# Fitting an antibody Fv to 5-hydroxyisourate hydrolase

A protein surface built from strands and loops poses a mixed chemical problem. Its nonpolar groups need close-fitting cover, while its charges and backbone amides need new partners for the water that binding displaces. Here that surface belongs to 5-hydroxyisourate hydrolase from Alphaproteobacteria, and the binder is an antibody Fv. All structures and outcomes below are computed, and none comes from an assay.

Target, possibly one domain of the protein: MGKLTTHVLDVAKGLPAAGLRLELFSLSEDNKTFITNQTTNKDGRCEQPLAQGDQFPKGIYQIEFNVGDYFKSGSAKLPGFLGIVPVQFFVENVEENYHVPLIVSPYSYSTYRGS

Starting Fv: VH: QVQLPESGPRLVKPSETLSLTCSVSGESISSSGYYWTWIRQHPGKGLEWIGNIDHKGTTYYSPSLKTRLTISIDTSKNQFYLRLNSATAADTAVYYCARLVNKEVQKRGRRKGTDVWGQGTTVTVSS VL: DIVMTQSPLSLPVTPGEPASISCRSSQSPLQSNGNSFSDWYLQKPGQSPQLLIYLNWHRASGVPDRFSGSGSGTYFTLKISRVEAEDVGVYYCMQSSPSSYTFGQGTKVEIK

Predicted starting complex, target first:
């Protein structure tokens, strides 16, 4: 019984990204379907898996990380360089756990499949 | 611009049927992806959901009201209706019709809440 | 039945100051399968309710960015960063599911 999880690291601060908003979608050829949204906790993680069980079938998914709002100062009127960071991936084996973390700074990001 | 005026009798006698009409303008009630909704507000109190109907006539009713409640739709008139049988003084309230964006429309989007409301009509149940 | 409990029920405010309203669903995280969301409505004096926030933190069209929302589990918050005089009225949270729609009791926001 597989789960989808994430973890966000703010490498500009060297700390987990707390309070970063993200949304999960499933994708098909014609549709982008909202599944859930969450905000990262003090450890840069979500309190629940983004998807699991019957709600996590085989298919294409996309996590959208709101990096722009996370880095925005309270007085900034202009958008930062990064806005929404989309991470698309394919889930083939629904019994496996998928961990899709984000490492982010104001001008760059990386992702990978973790464990 | 979508508008949802409510109409119907403002005074209803106890034991009679409370009947209201919501006339939808600015949009076809046949569009998929919406629920057409009745909500009421008792004097000095908060909002209470009554029930929904979709364009196909599928209804969802508040459990506390469902034994007395009928919501119906007429797509040719672009209207939906509330009937509440056996009215009592406890049914005295302001009644709103509203549009709920509860289903993803094809392609892209999220559900939204109740984004368009009528102006409300006061119904008094009194001898 | 799901009950949505708001706090506070009355909130006197000074213009320019922040305000915060909370809402808690009686639906357990197990029953919601971790997917519990709140919408927020404002009913200004003498007006119909208007949608402010949906799905925890999305602002409805035309809603100023001083309004923000958040949610975790069954606990939800609406914040106003700087209250303005036109923000007075009664605020309602609502949890929706396919077969049930439940409003909170309302929070009356008024100028001190």
């Amino acid at each position: 019984m597989g789960k989808l999880t994430t973890h966000v690291l703010d490498v500009a601060k060297g700390l987990p990204a707390a309070g970063l908003r993200l949304e999960l979608f499933s994708l098909s050829e014609d549709n982008k379907t909202f599944i859930t949204n969450q905000t990262t906790n003090k450890d840069g993680r979500c309190e629940q898996p983004l998807a699991q069980g019957d709600q996590f079938p085989k298919g294409i998914y996309q996590i959208e990380f709101n990096v722009g709002d996370y880095f925005k100062s309270g007085s900034a009127k202009l958008p930062g360089f990064l806005g929404i960071v989309p991470v698309q991936f394919f889930v083939e084996n629904v019994e496996e756990n998928y961990h899709v973390p984000l490492i982010v700074s104001p001008y760059s990001y990386s992702t990978y499949r973790g464990s | 611009q979508v508008q949802l005026p409510e109409s119907g009798p403002r005074l209803v006698k106890p034991s009679e049927t409370l009947s209201l009409t919501c006339s939808v303008s600015g949009e076809s009630i046949s569009s998929s992806g919406y629920y057409w909704t009745w909500i009421r507000q008792h004097p000095g109190k908060g909002l209470e959901w009554i029930g929904n109907i979709d364009h196909k006539g599928t209804t969802y009713y508040s459990p506390s009201l469902k034994t007395r409640l009928t919501i119906s739709i007429d797509t040719s008139k672009n209207q939906f209706y509330l009937r509440l049988n056996s009215a009592t003084a406890a049914d005295t309230a302001v009644y709103y019709c509203a549009r709920l964006v509860n289903k993803e429309v094809q392609k892209r989007g999220r559900r939204k809440g109740t984004d368009v409301w009528g102006q409300g009509t006061t119904v008094t149940v009194s001898s | 039945d799901i009950v949505m409990t708001q706090s506070p029920l009355s909130l006197p405010v000074t213009p320019g100051e922040p305000a915060s309203i909370s809402c808690r669903s009686s639906q357990s995280p197990l029953q919601s399968n971790g997917n519990s969301f709140s919408d927020w409505y404002l009913q200004k004096p003498g007006q119909s309710p208007q949608l402010l926030i949906y799905l925890n933190w999305h602002r409805a069209s035309g809603v100023p960015d001083r309004f923000s929302g958040s949610g975790s589990g069954t606990y939800f918050t609406l914040k106003i960063s700087r209250v303005e005089a036109e923000d007075v009225g009664v605020y309602y949270c609502m949890q929706s599911s396919p077969s049930s729609y439940t409003f909170g009791q309302g929070t009356k926001v008024e100028i001190k």

Binder residues are marked HC (heavy chain) or LC (light chain) and numbered sequentially along each chain. Unmarked residues belong to the target.

At the start, LC N33, LC N35 and LC F37 in CDR-L1 cover F34, T36 and Q55. LC L55, LC W57 and LC H58 in CDR-L2 meet R21, E23, F34 and N37. In CDR-H3, HC E104 rests on T33 and HC R110 forms a salt bridge with E23. Each mutant is made from the current lead, the best design so far, and compared with it.

## LC N35I

With LC N35I, the predicted association with the target seems to hold. The CDR-L1 asparagine hydrogen-bonds to T36 and Q55, whereas isoleucine only grazes T36. Those bonds may be worth little more than the water contacts they replace. The starting design remains the lead.

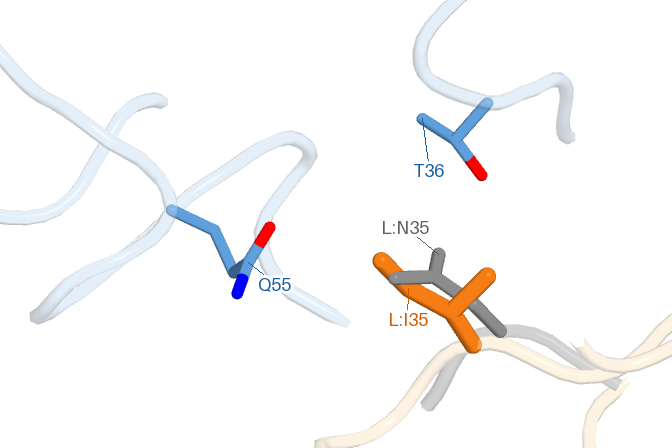
LC N35I near T36 and Q55, with the old side chain gray, the new one orange and target residues blue. Here and below, any dashes link polar atoms that lie close in one sampled model; the description keeps to bonds found in a majority of the models.

## HC G109V

For the HC G109V mutant, we'd expect binding to be much weaker than the current lead's. This CDR-H3 glycine only brushes K32 and F34, and with valine the complex cannot be modelled reliably. The loop may need glycine's flexibility, though there are no dependable contacts to check that against. Glycine stays.

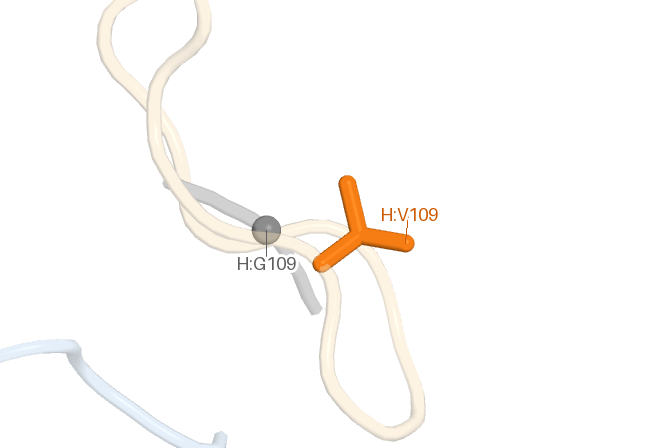
HC G109V, with no target residue close enough to be drawn.

## LC F37V

Adding LC F37V should make predicted binding much tighter. The CDR-L1 phenylalanine lies against F34 and T36, while valine touches only F34, and the Fv settles into a new position. HC G109 gains a backbone-to-backbone hydrogen bond with F34, and HC R110 reaches F25. HC E104 leaves T33, and LC N35 loses its bond to T36.

The smaller side chain plausibly keeps nonpolar cover on F34 while letting CDR-H3 approach the strand. This mutant becomes the lead.

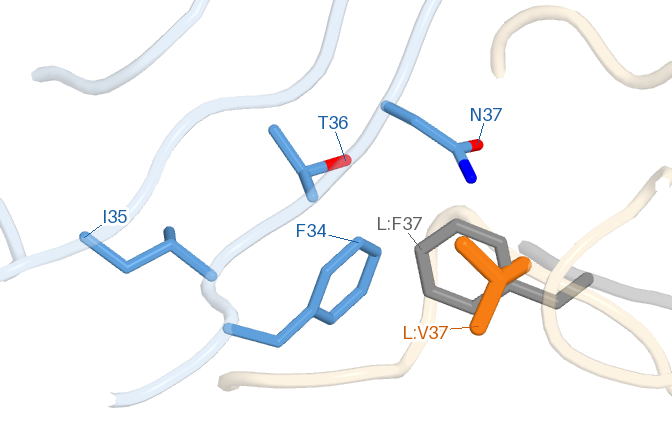
LC F37V beside F34, I35, T36 and N37.

## HC E104F/K112E

With HC E104F/K112E, modelled association seems to improve. Neither CDR-H3 residue has a lasting target contact in the current lead, and HC E112 makes none either. HC F104, however, lies against F34 and hydrogen-bonds to it backbone to backbone.

The interface rearranges: HC V105 meets N31, HC Q106 pairs with the backbone of K32, and HC R108 bonds to the backbone of S28. HC G109 gives up its bond to F34, and HC R110 leaves E23 and F25. An aromatic ring should suit F34 better than a carboxylate, but the substitutions cannot be credited separately. Both carry forward into the new lead.

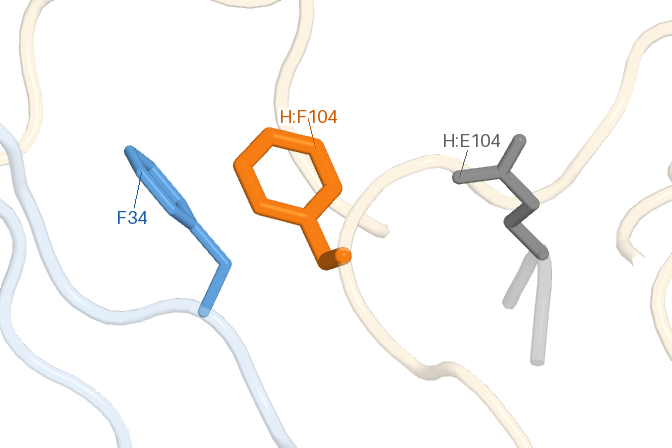
HC E104F beside F34, with the old binder laid onto the new pose.

## LC V37L/N56H

For LC V37L/N56H, we'd expect far weaker binding than the current lead's. Leucine still touches F34, but histidine at LC 56 in CDR-L2 loses the asparagine's hydrogen bond to N37. LC N33 trades packing against Q55 for a backbone hydrogen bond. The lost bond to N37 or leucine's extra bulk could be responsible, and neither substitution is kept.

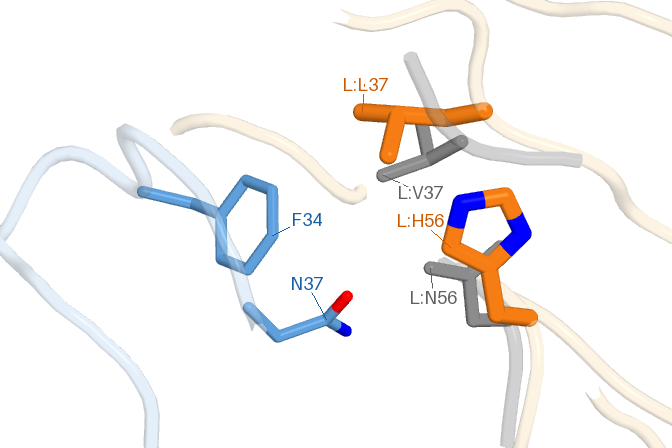
LC V37L/N56H with F34 and N37.

## LC S32P

Introducing LC S32P is predicted to weaken binding greatly. Serine and proline alike only skim Q55, yet the Fv moves and HC R108 loses its hold on S28 and D30. Proline may reshape CDR-L1 and so tilt the binder, since the local contacts explain little. The lead is unchanged.

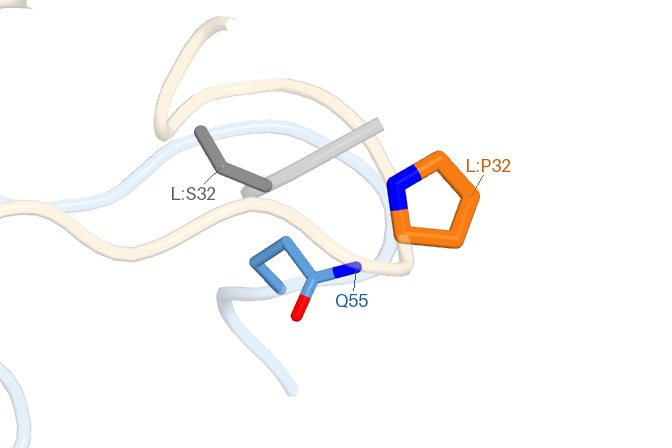
LC S32P near Q55, with the old binder laid onto the new pose.

## HC R108L

With HC R108L, predicted association seems to deteriorate. The arginine hydrogen-bonds to the S28 backbone, pairs its own backbone with that of D30, and lies along D30, N31 and K32. Leucine keeps no persistent contact. This polar loop appears to suit a long hydrogen-bond donor, so arginine stays.

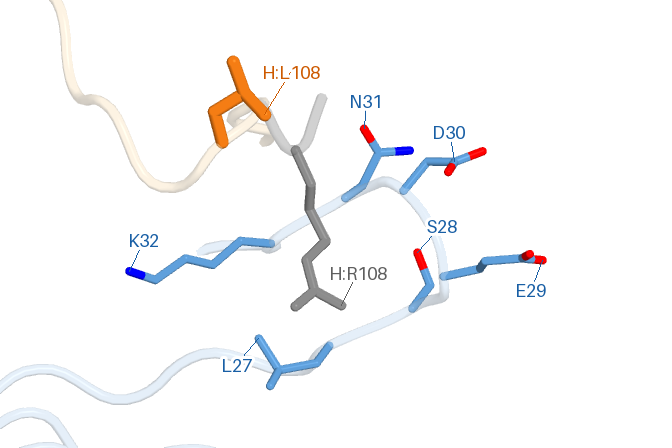
HC R108L beside L27, S28, E29, D30, N31 and K32.

## HC K103R/V105P

For HC K103R/V105P, we'd expect binding far below the current lead's. HC K103 only grazes F34 and HC V105 nestles against N31 and T33, but neither replacement engages the target. The binder repositions, HC F104 moves from F34 to K32, and the backbone bonds to both residues vanish. HC K107 reaches N31 and HC R110 regains its salt bridge with E23.

Proline's rigid ring may distort the paired stretch of CDR-H3, although the arginine could also contribute. The pair is dropped.

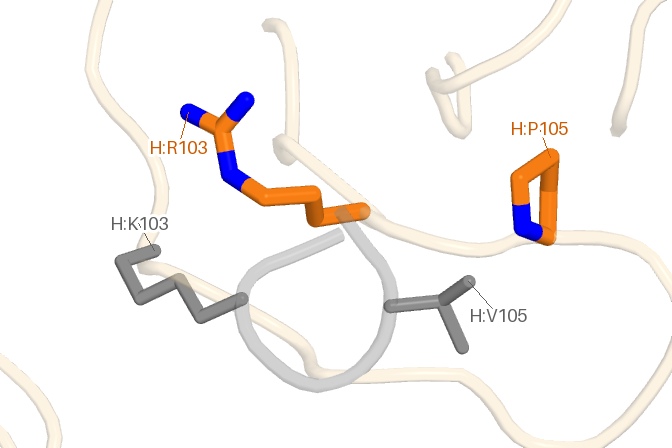
HC K103R/V105P with the old binder laid onto the new pose and no target residue close enough to be drawn.

## HC Q106Y

Adding HC Q106Y should make modelled binding weaker. Tyrosine preserves the glutamine's backbone bond to K32 and adds packing against F25 and K32. However, HC R108 detaches from S28 and D30, so the ring's new contacts seem to come at a neighbour's expense. Glutamine is retained.

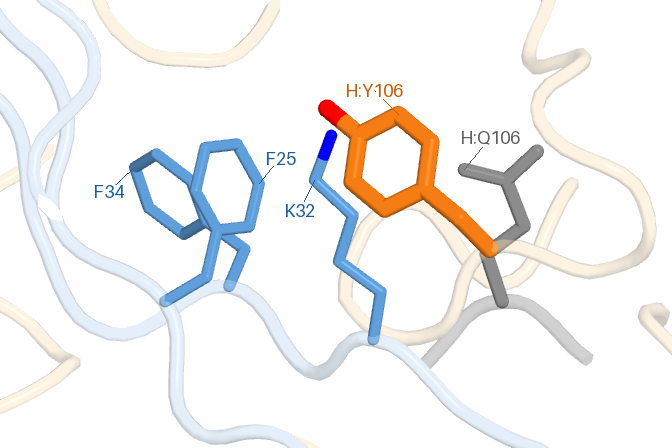
HC Q106Y with F25, K32 and F34.

## HC F104K/R108Y

With HC F104K/R108Y, predicted association seems to deteriorate sharply. Lysine loses the phenylalanine's hold on F34, and tyrosine keeps only the K32 contact from the arginine's network. As the Fv reorients, HC V105 leaves N31, HC Q106 unpairs from K32, and LC W57 leaves Q38.

HC R110 now reaches E23 and F34, and LC N33 bonds to the Q52 backbone, evidently without compensating. Both substitutions remove likely anchors, so their shares are unclear. Neither is kept.

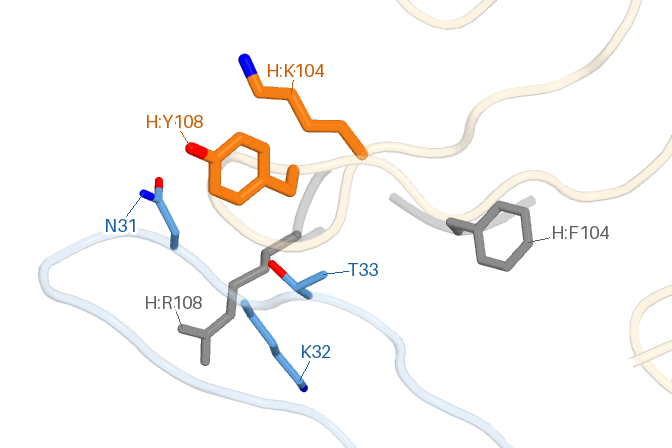
HC F104K/R108Y near N31, K32 and T33, with the old binder laid onto the new pose.

## HC Q106K

For HC Q106K, we'd expect much weaker binding than the current lead's. The backbone bond to K32 is lost, and lysine only brushes N31, K32 and F34. The binder shifts, pulling HC F104 off F34 and HC V105 off N31. Repulsion from K32 may play a part, but uncharged tyrosine also disturbs neighbouring contacts, suggesting that glutamine helps the whole loop fit. It stays.

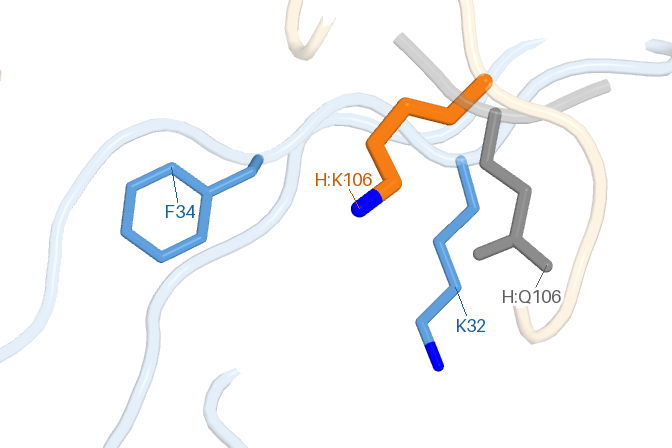
HC Q106K near K32 and F34.

## HC R108K

Making HC R108K is predicted to loosen binding greatly. Lysine lacks the arginine's bonds to S28 and D30 and merely skims F25 and K32. The Fv is displaced, with HC F104 leaving F34, HC V105 leaving N31, and HC R110 returning to E23. Positive charge alone appears insufficient, and arginine's reach and flat, multi-donor guanidinium probably matter. The lead stands.

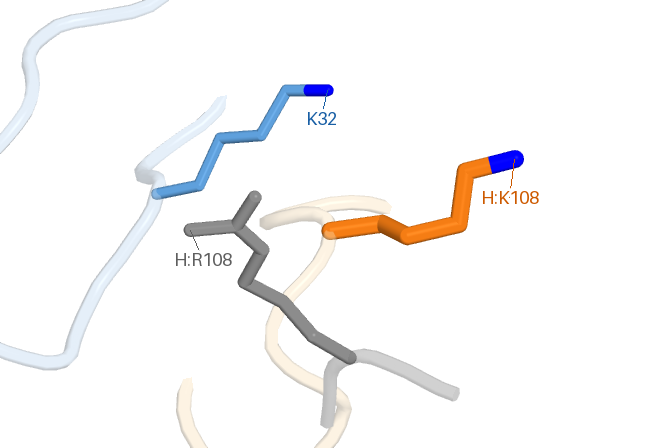
HC R108K near K32, with the old binder laid onto the new pose.

## HC K107H

With HC K107H, modelled association seems to decline. This CDR-H3 lysine has only a glancing contact with D30 and N31, and histidine has no stable one. The binder nevertheless moves, separating HC F104 from F34 and HC V105 from N31. Lysine may offer a loose attraction to D30, but such faint contacts don't explain the rearrangement. Lysine stays.

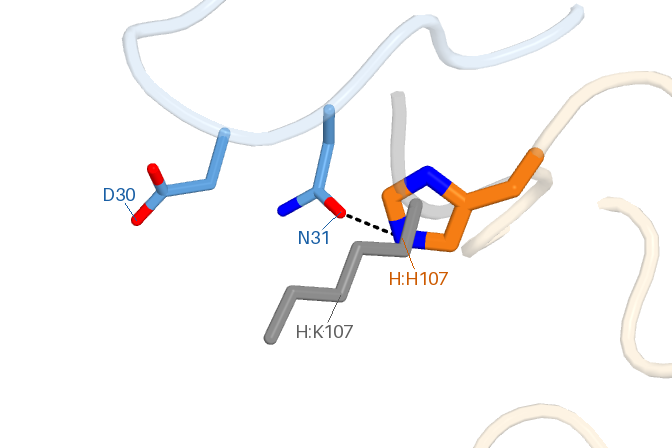
HC K107H near D30 and N31.

## LC N33E/V37K

For LC N33E/V37K, we'd expect far weaker binding than the current lead's. LC N33 rests against Q55 and LC V37 against F34, while the mutant yields no trustworthy model of the complex. Burying a charge beside F34 could be costly, but the glutamate may share the blame. Both are discarded.

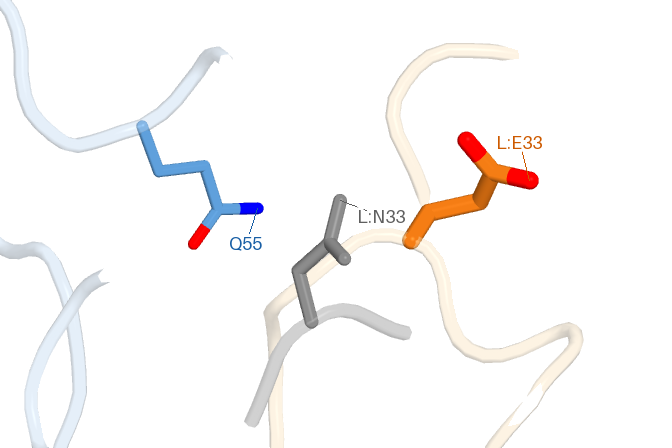
LC N33E near Q55, with the mutant laid onto the earlier design's pose.

## HC G113A/LC N56T

Adding HC G113A/LC N56T should make predicted binding much weaker. HC 113 in CDR-H3 makes no lasting target contact as glycine or alanine, and threonine at LC 56 keeps a hydrogen bond to N37. LC W57 gains contact with L22 and E23, while LC H58 loses its packing against E23. These modest changes don't account for so large a drop. The lead is unchanged.

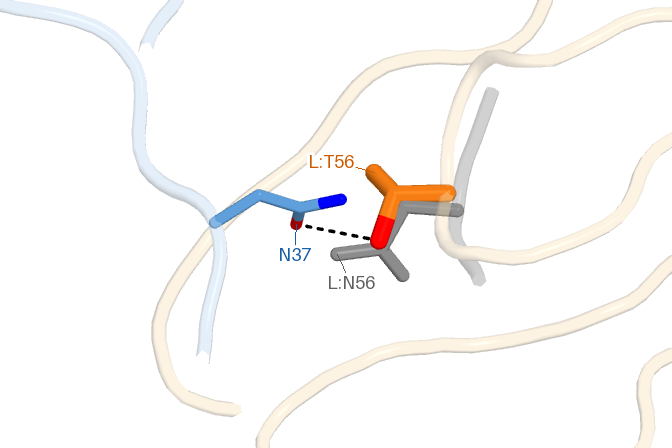
LC N56T beside N37.

## What this target wants from a binder

The best design carries LC F37V and HC E104F/K112E. It has a confidently modelled interface and is predicted to bind far better than the starting Fv.

Final Fv: VH: QVQLPESGPRLVKPSETLSLTCSVSGESISSSGYYWTWIRQHPGKGLEWIGNIDHKGTTYYSPSLKTRLTISIDTSKNQFYLRLNSATAADTAVYYCARLVNKFVQKRGRREGTDVWGQGTTVTVSS VL: DIVMTQSPLSLPVTPGEPASISCRSSQSPLQSNGNSVSDWYLQKPGQSPQLLIYLNWHRASGVPDRFSGSGSGTYFTLKISRVEAEDVGVYYCMQSSPSSYTFGQGTKVEIK

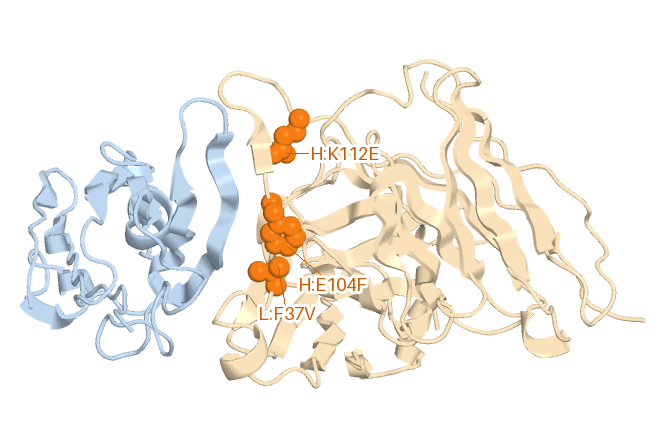
The final complex, with the target pale blue, the binder pale orange and side chains that differ from the start as orange spheres.

The predictions favor nonpolar cover around F34, supplied by aromatic HC F104, LC L55 and a small valine at LC 37. They also favor a CDR-H3 that follows the target's backbone, with HC F104 paired to F34, HC Q106 to K32 and HC R108 to D30. HC V105 fits against N31 and T33. At HC 108, arginine also reaches the S28 backbone, and neither leucine nor lysine replaces it.

The light chain completes the modelled interface, with the amide of LC N56 at N37, the ring of LC W57 across R21, N37 and Q38, and polar LC H58 at E23. Framework LC G69 bonds to R21 through its backbone. LC N33 and LC N35 meet Q55, though LC 35 tolerates isoleucine in the starting design.

The predictions argue against phenylalanine at LC 37, proline at LC 32, tyrosine or lysine at HC 106, histidine at HC 107 and, in the starting design, valine at HC 109. Paired substitutions also suggest caution with charges beside F34 and proline at HC 105. An added salt bridge to E23 or extra packing on F25 does not appear to repay loosening CDR-H3 from the stretch between S28 and F34.